# Nanobody variants against a Paracoccus DUF3775 domain-containing protein

Target sequence: MLHVTADKIAFVILLAREADSAHGNAARAELREFLDGLNADELAGLVAIMWVGRETFLPDELSEAFETAQAERGERPGDYLTAEPQLADFLEVGLAALGLSPEDEADRIQHPV

Starting nanobody (both chains numbered sequentially): QVQLQESGGGLVQAGGSLRLSCAVSGSISSLIATDWYRQAPGKQRELVASLNKRGSATYADSVKGRFTITRDNAKNTVYLQMNSLKPEDTAVYYCHALAVLSDPGGSSGTYWGQGTQVTVSS

In silico complex, binder last:
């Protein structure tokens, strides 16, 4: 269970990729604003997926990663996520390790029926 | 309250070695992950090495074979052995940890150290 929708994950990946470009200041600000609009469970879900992509947790430990992120008392999750310059890479690797693809979900949305 | 303190940075000639230490203090029950990041002037911070709770290490491609991350759980101390140093390794190195706290609720936290400068001269 991801606790955050695939379209939101895909949007975060898109913005994080654009934020890495040479003139990505606007995308970085938009990423920060988007994350600030997510609820606590959605943010914990993103952190958990990133931790799977970093190999901090195994794919079958996703629930433990999510609970760990929910119990977090140090750094704010949105600040933590925006401070990670490899966020997009880790999210993509995390999704792949979980057997998911943000591109496949986006294709389904764009081709209804 | 959890604190991370890095040490072992300094000036070294290319081809040399340094060993960084990060002492983790405070009321923690365990370390889930311990990391080294670095940030060169004008560049984004990057993950250099990470050691998970199972002792499995991951490394950035730019440091594989030259850097080794280890942890002494009895001392709550993380080390980064840096060999065959290059001018491109010049950066402030930051320790980062994901820890389970000692409180009865089992809270967790992510924490940063203040950083230690590594300068590799050509």
């Amino acid at each position: 269970m991801l606790h955050v929708t695939a379209d939101k994950i895909a949007f975060v990946i898109l913005l994080a990729r654009e934020a890495d470009s040479a003139h990505g200041n606007a995308a970085r600000a938009e990423l920060r604003e988007f994350l600030d609009g997510l609820n606590a469970d959605e943010l914990a879900g993103l952190v958990a997926i990133m931790w799977v992509g970093r190999e901090t947790f195994l794919p079958d430990e996703l629930s433990e990663a999510f609970e760990t992120a929910q119990a977090e008392r140090g750094e704010r999750p949105g600040d933590y996520l925006t401070a990670e310059p490899q966020l997009a890479d880790f999210l993509e690797v995390g999704l792949a390790a979980l057997g998911l693809s943000p591109e496949d979900e986006a294709d389904r949305i764009q081709h209804p029926v | 309250q959890v604190q991370l303190q890095e040490s072992g940075g300094g000036l070294v000639q290319a081809g040399g070695s340094l060993r960084l230490s990060c002492a983790v203090s405070g009321s923690i029950s365990s370390l889930i992950a311990t990391d080294w990041y670095r940030q060169a002037p004008g560049k984004q911070r990057e993950l250099v090495a990470s050691l998970n709770k199972r002792g499995s290490a991951t490394y950035a491609d730019s440091v594989k074979g030259r850097f080794t991350i280890t942890r002494d759980n009895a001392k709550n101390t993380v080390y980064l052995q840096m060999n065959s140093l290059k001018p491109e390794d010049t950066a402030v190195y930051y320790c980062h940890a994901l820890a389970v706290l000692s409180d009865p609720g089992g809270s967790s936290g992510t924490y940063w150290g203040q950083g230690t400068q590594v300068t590799v001269s050509s």

All structures and binding outcomes here are computed predictions, and none has been measured.

## Around the target's W51

Q: Is combining L98F, S108A and G109Y in CDR3 predicted to harm or help the complex?

A: It is very harmful in the model, so the starting design remains the reference, the best so far. F98 still lies against target W51, and Y109 only grazes target E72. A108 loses serine's hydrogen bonds to the backbone of target T68, A71 and R73, and binder T110 loses its bond to target E75. CDR3 seems less well anchored, though no one replacement can be blamed.

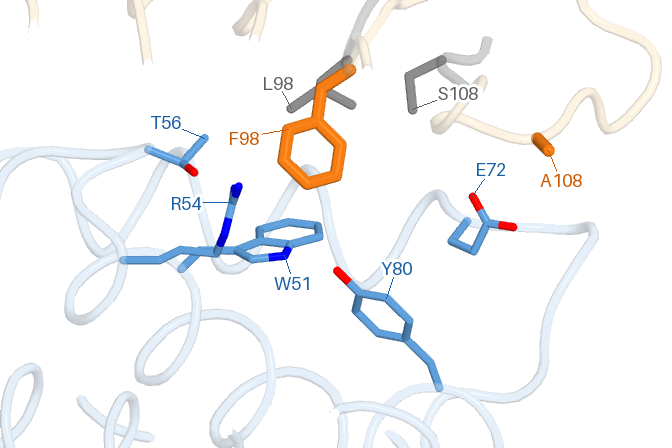
S108A and L98F near target W51 and E72, old binder overlaid on the new pose, with old side chains gray, new ones orange and target residues blue. Each close-up shows one of several predicted models, with close polar atoms joined by dashes; the discussion ignores those that don't recur across predictions.

Q: Does A33F in CDR1 leave the predicted affinity intact?

A: No, predicted affinity drops. Alanine only brushes target R54 and T56, whereas phenylalanine presses against both and against target W51. The added contact does not explain the loss, though the ring may crowd this spot.

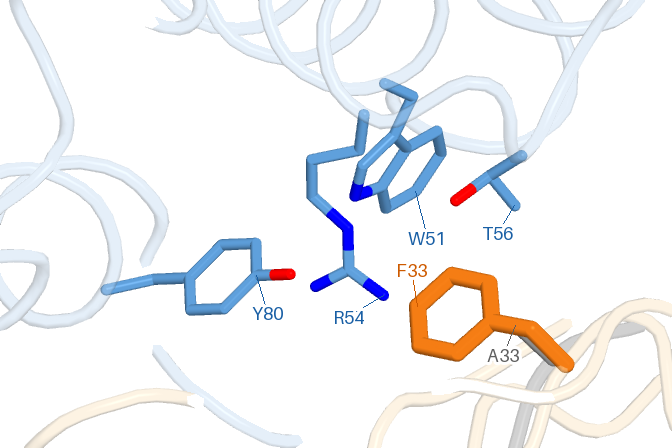
A33F beside target W51, R54 and T56.

Q: Is the N52Y, L98F, S108R variant expected to hold the target as well as before?

A: No, the modelled hold is far poorer, with no reliable pose. In the reference, N52 in CDR2 hydrogen-bonds to the backbone of target E55, L98 meets target W51, and S108 bonds to the backbone around target T68. All three side chains grow, and their effects cannot be separated.

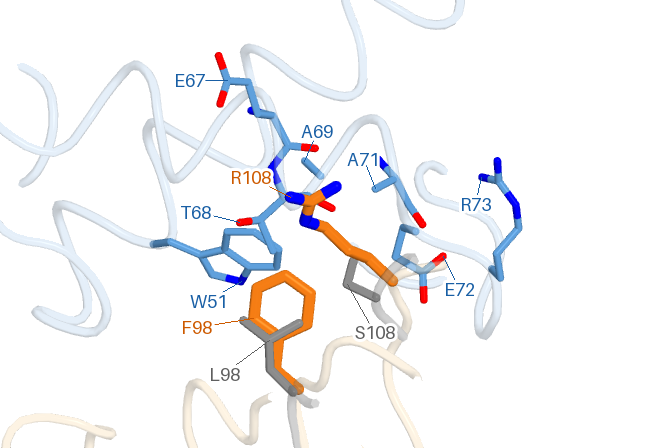
S108R and L98F overlaid on the earlier pose, near target W51, T68 and E72.

## CDR3 and the target's E72–E75 loop

Q: Does G109E reduce the predicted hold on the target?

A: Yes, the predicted hold is reduced. Glycine skims target E72 and G74. Glutamate reaches target R73 but forms no salt bridge, and binder T110 loses its hydrogen bond to target E75.

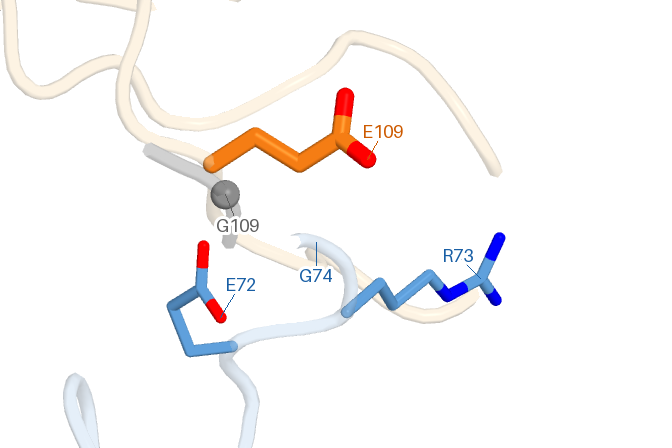
G109E beside target E72, R73 and G74.

Q: True or false: the A33R, D35N, T110I variant is predicted to outperform the reference.

A: False, it is predicted to underperform badly, and it docks differently. Neutral N35 in CDR1 loses aspartate's salt bridge to target R54, while R33 pairs with target E18 and E30. I110 leaves threonine's partners, target E72, E75 and Y80, for D7, K8, F11 and F34. Losing the original polar anchors may contribute to the move.

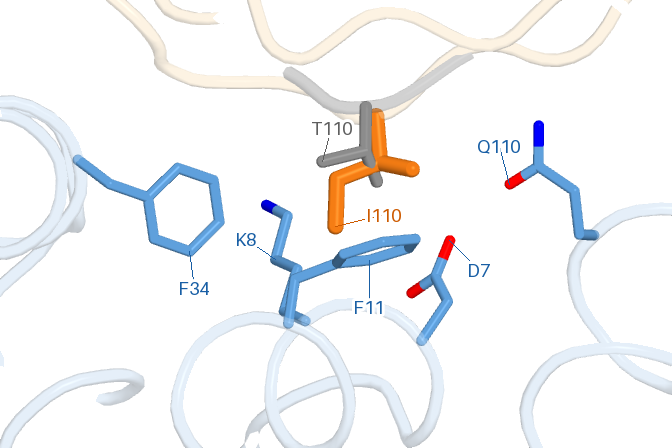
T110I near target D7, K8, F11 and F34, with the old binder overlaid on the new pose.

Q: Which word fits the predicted binding of G109R, stronger or weaker?

A: Weaker. Arginine makes fuller contact than glycine, against target R73 and G74, but the bond from binder T110 to target E75 disappears again. Opposite charges give the same result, so the likelier cause is a side chain disturbing this version of the loop.

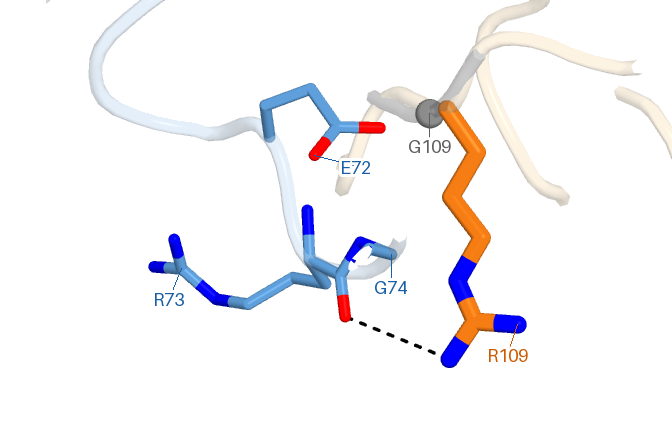
G109R beside target E72, R73 and G74.

Q: Is S108L harmful or helpful to the modelled complex?

A: Very harmful in the model. Leucine rests on target T68 and E72 and keeps the backbone bond to R73, but serine's bonds to target T68 and A71 are gone. Its nonpolar contact apparently cannot repay that loss.

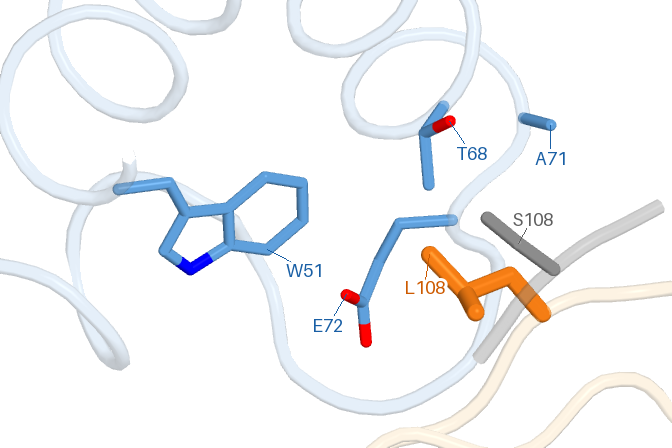
S108L among target W51, T68, A71 and E72.

## CDR2 and the target's E55–E61 stretch

Q: Do R54H, T58N and L98S together leave the computed affinity intact?

A: No, computed affinity falls sharply, and the pose is uncertain. In the reference, binder R54 forms a salt bridge with target E61, T58 rests on target E55, and L98 covers target W51. Histidine is shorter than arginine and mostly uncharged, and serine offers little nonpolar surface, so several causes are plausible.

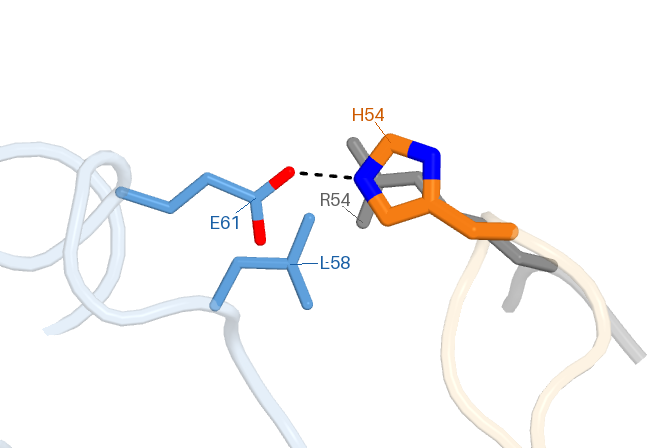
Binder R54H near target L58 and E61.

Q: Is the N52F variant expected to hold on as well as the reference?

A: No, it is expected to hold far less well, and no dependable pose emerges. Asparagine bonds to the backbone of target E55 while fitting against T56. Phenylalanine cannot make that bond and needs more room. Together with the earlier N52Y variant, this suggests a site suited to a small polar residue.

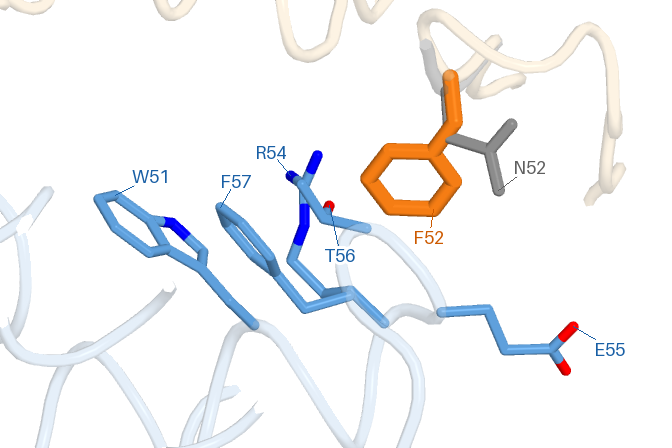
N52F overlaid on the earlier pose, near target E55, T56 and F57.

## The CDR loops and the target's V47–Y80 surface

Q: Does combining S56T, S108W and T110V reduce the predicted hold?

A: No, the predicted hold becomes firmer, and this variant becomes the reference, carrying all three replacements forward. Where serine made hydrogen bonds, W108 spreads across target V47, W51, A69, A71 and Y80 and also bonds to the backbone of T68 and A69. Tryptophan suits such a site because it combines a broad ring with a hydrogen-bond donor.

V110 gives up threonine's hydrogen bonds but lies against target E75 and Y80. Position 56 in CDR2 has no lasting contact either way. Binder I32 gains contact with target T68, and L98 with target Y80. This variant alone cannot divide the credit.

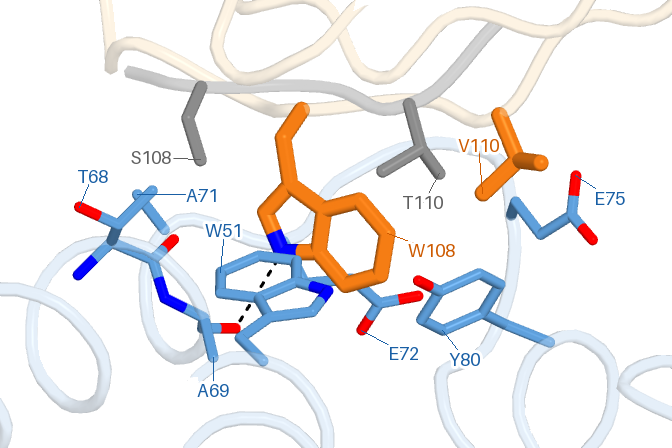
S108W and T110V among target W51, T68, A69, E75 and Y80.

Q: True or false: the R54Q, S107A, W108I variant is predicted to beat the reference.

A: False, it falls far short in the model. Binder Q54 loses the salt bridge to target E61, and A107 keeps target R73 but loses E72. I108 touches target T68 and A71 without reaching V47, W51 or Y80. Binder Y37 also loses its bond to target R54, so the damage is spread out.

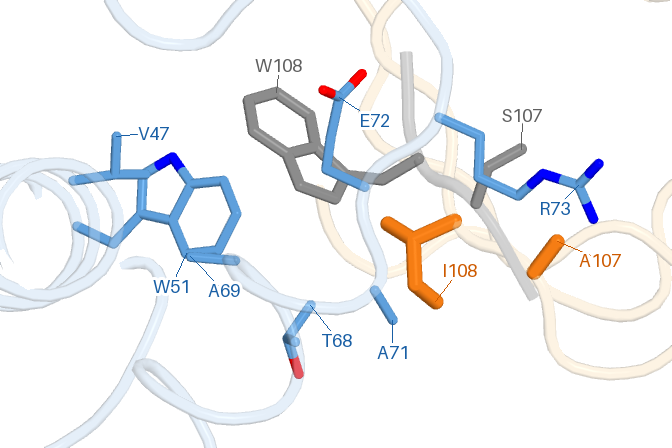
W108I and S107A near target W51, T68, A71 and R73.

Q: With S50Y, K53V and G105L, is predicted binding stronger or weaker?

A: Much weaker, with no trustworthy pose. Valine cannot replace the salt bridge from binder K53 to target E64. Tyrosine adds bulk where S50 just brushes target R54, and leucine may restrict CDR3 at G105, which has no steady contact in the reference. Any of these could contribute.

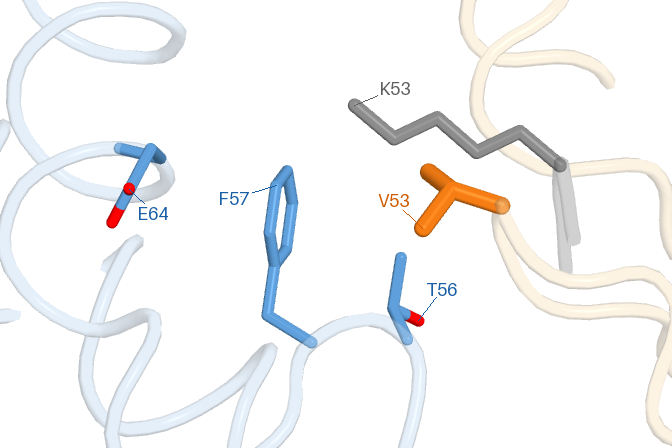
K53V near target T56, F57 and E64.

Q: Are I32Y, S107E and W108Y together predicted to harm or help?

A: The modelled harm is large. Y32 keeps isoleucine's contacts with target F57 and T68 and adds a hydrogen bond to E64, while E107 gains a salt bridge to target R73. Y108, however, loses tryptophan's backbone partners and its reach to target V47, W51 and Y80. The new polar contacts apparently do not compensate.

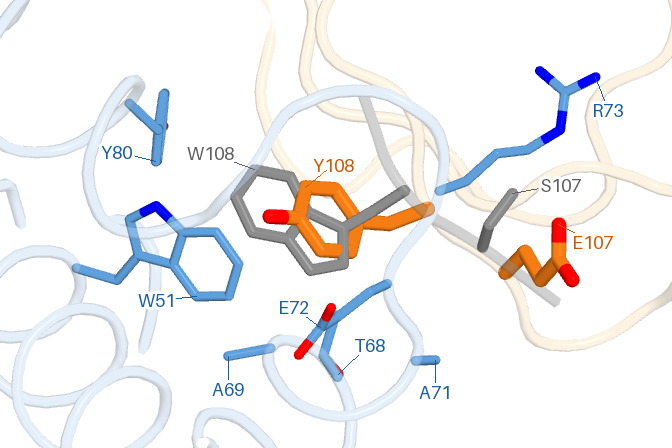
W108Y and S107E near target W51, T68, R73 and Y80.

## CDR3 from D103 to V110, and its neighbors

Q: Does G109Y alone leave the predicted affinity intact?

A: Predicted affinity actually increases, and Y109 joins the reference. Glycine has no steady contact here, whereas tyrosine lies against target G74. Binder W108 and V110 both gain backbone hydrogen bonds to target E75. Earlier replacements at 109, including tyrosine, all cost T110 its bond to E75. With W108 and V110 present, the loop may accommodate a side chain differently.

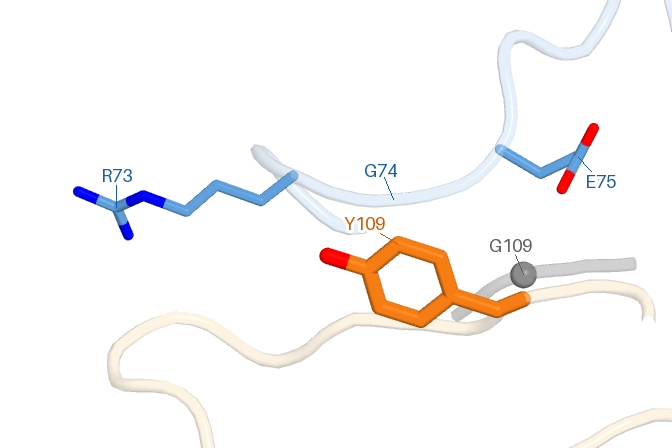
G109Y beside target R73, G74 and E75.

Q: Is the S107N, W108T, Y109G variant expected to hold on as well as before?

A: No, its expected hold is far looser. N107 touches target R73 as serine does. T108 makes several bonds to the target backbone between T68 and R73 but loses V47, W51 and Y80. G109 gives up target G74, and binder V110 loses its bond to target E75. Removing both rings probably outweighs the new bonds.

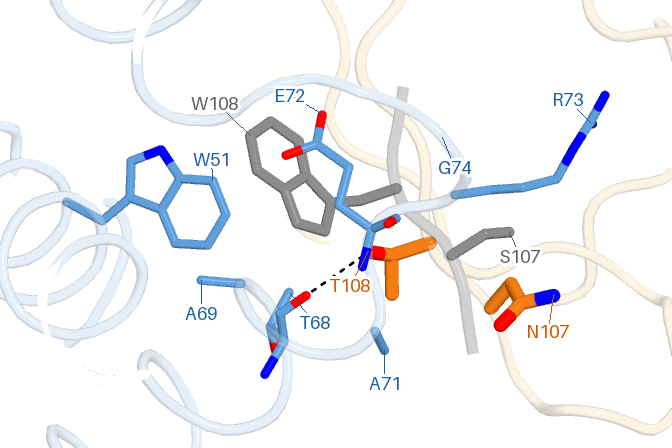
W108T and S107N near target W51, T68, A71 and R73.

Q: Do T58V, D103T and S107L reduce the computed hold?

A: Yes, greatly. V58 still rests on target E55, T103 loses aspartate's faint contact with target R73, and L107 adds target E72 to serine's R73 contact. Binder W108 lets go of target E75, and framework Q44 of target D20. CDR3 may shift, but the contacts do not single out a cause.

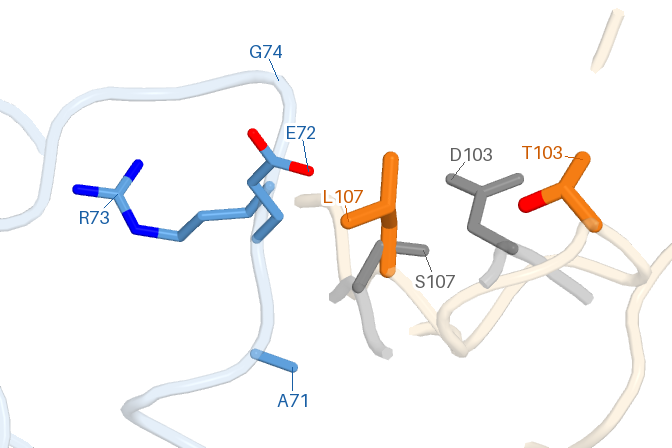
S107L and D103T near target E72, R73 and G74.

## Positions 98 and 108 at the target's W51

Q: True or false: L98I is predicted to outperform the reference.

A: True, predicted binding improves, and I98 joins the reference. Isoleucine keeps leucine's contact with target W51 but loses Y80. Meanwhile binder I32 gains target W51 and T56, and N52 regains its bond to the backbone of target E55. Branching closer to the backbone may let CDR1 and CDR2 settle more closely.

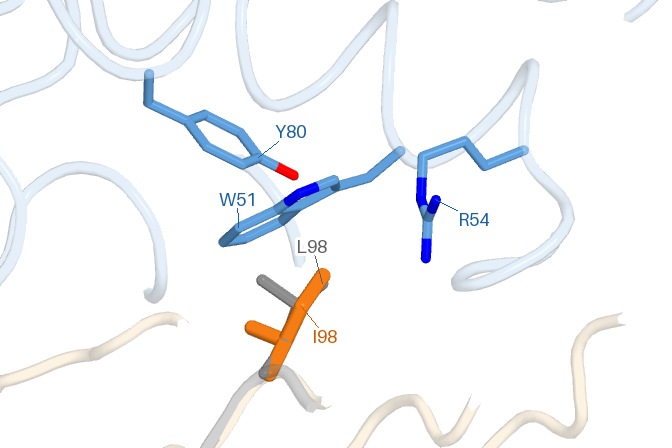
L98I beside target W51, R54 and Y80.

Q: Is the predicted binding of W108T alone stronger or weaker?

A: Much weaker. Threonine contacts target T68, A71 and E72 and makes backbone bonds, but loses tryptophan's contacts with V47, W51, A69, E75 and Y80. Binder I32 also loses target W51 and T56. This isolated replacement shows how heavily the modelled interface depends on W108.

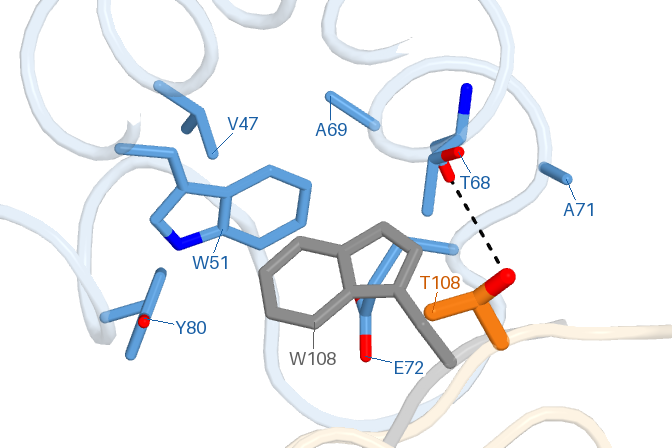
W108T among target V47, W51, T68, A69 and Y80.

## What this target wants from a binder

The best design carries S56T, L98I, S108W, G109Y and T110V. Its modelled interface is confident, and its predicted binding is far better than the starting design's.

Final sequence: QVQLQESGGGLVQAGGSLRLSCAVSGSISSLIATDWYRQAPGKQRELVASLNKRGTATYADSVKGRFTITRDNAKNTVYLQMNSLKPEDTAVYYCHAIAVLSDPGGSWYVYWGQGTQVTVSS

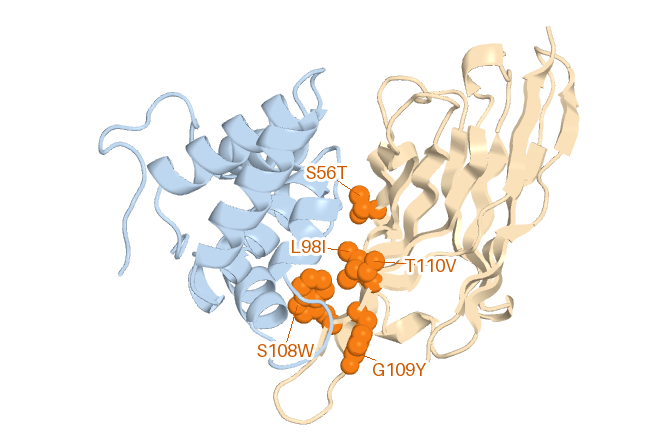
The final complex, target pale blue and binder pale orange, with changed side chains as orange spheres.

The predictions favor tryptophan at binder position 108, covering target V47, W51, A69 and Y80 while bonding to the backbone. They also favor isoleucine at 98 against target W51. With W108 and V110 in place, tyrosine at 109 is preferred to glycine, and the CDR3 backbone bonds along target E72, R73 and E75. T56 and V110 are never tested alone.

Around this core, the favored design keeps charged partners: binder D35 for target R54, K53 for E64, binder R54 for E61, and D103 for R73. These are changed only in combination, so their individual worth is uncertain. Small, polar binder N52 bonds to target E55, and nonpolar binder I32 covers target W51, T56 and F57. Framework Y37, Q44 and L47, never varied, meet target R54, E84–Q86 and F90.

The predictions disfavor aromatic rings at binder 52, phenylalanine at 33, charged residues at 109 in the starting loop, and exchanging W108 for a smaller side chain.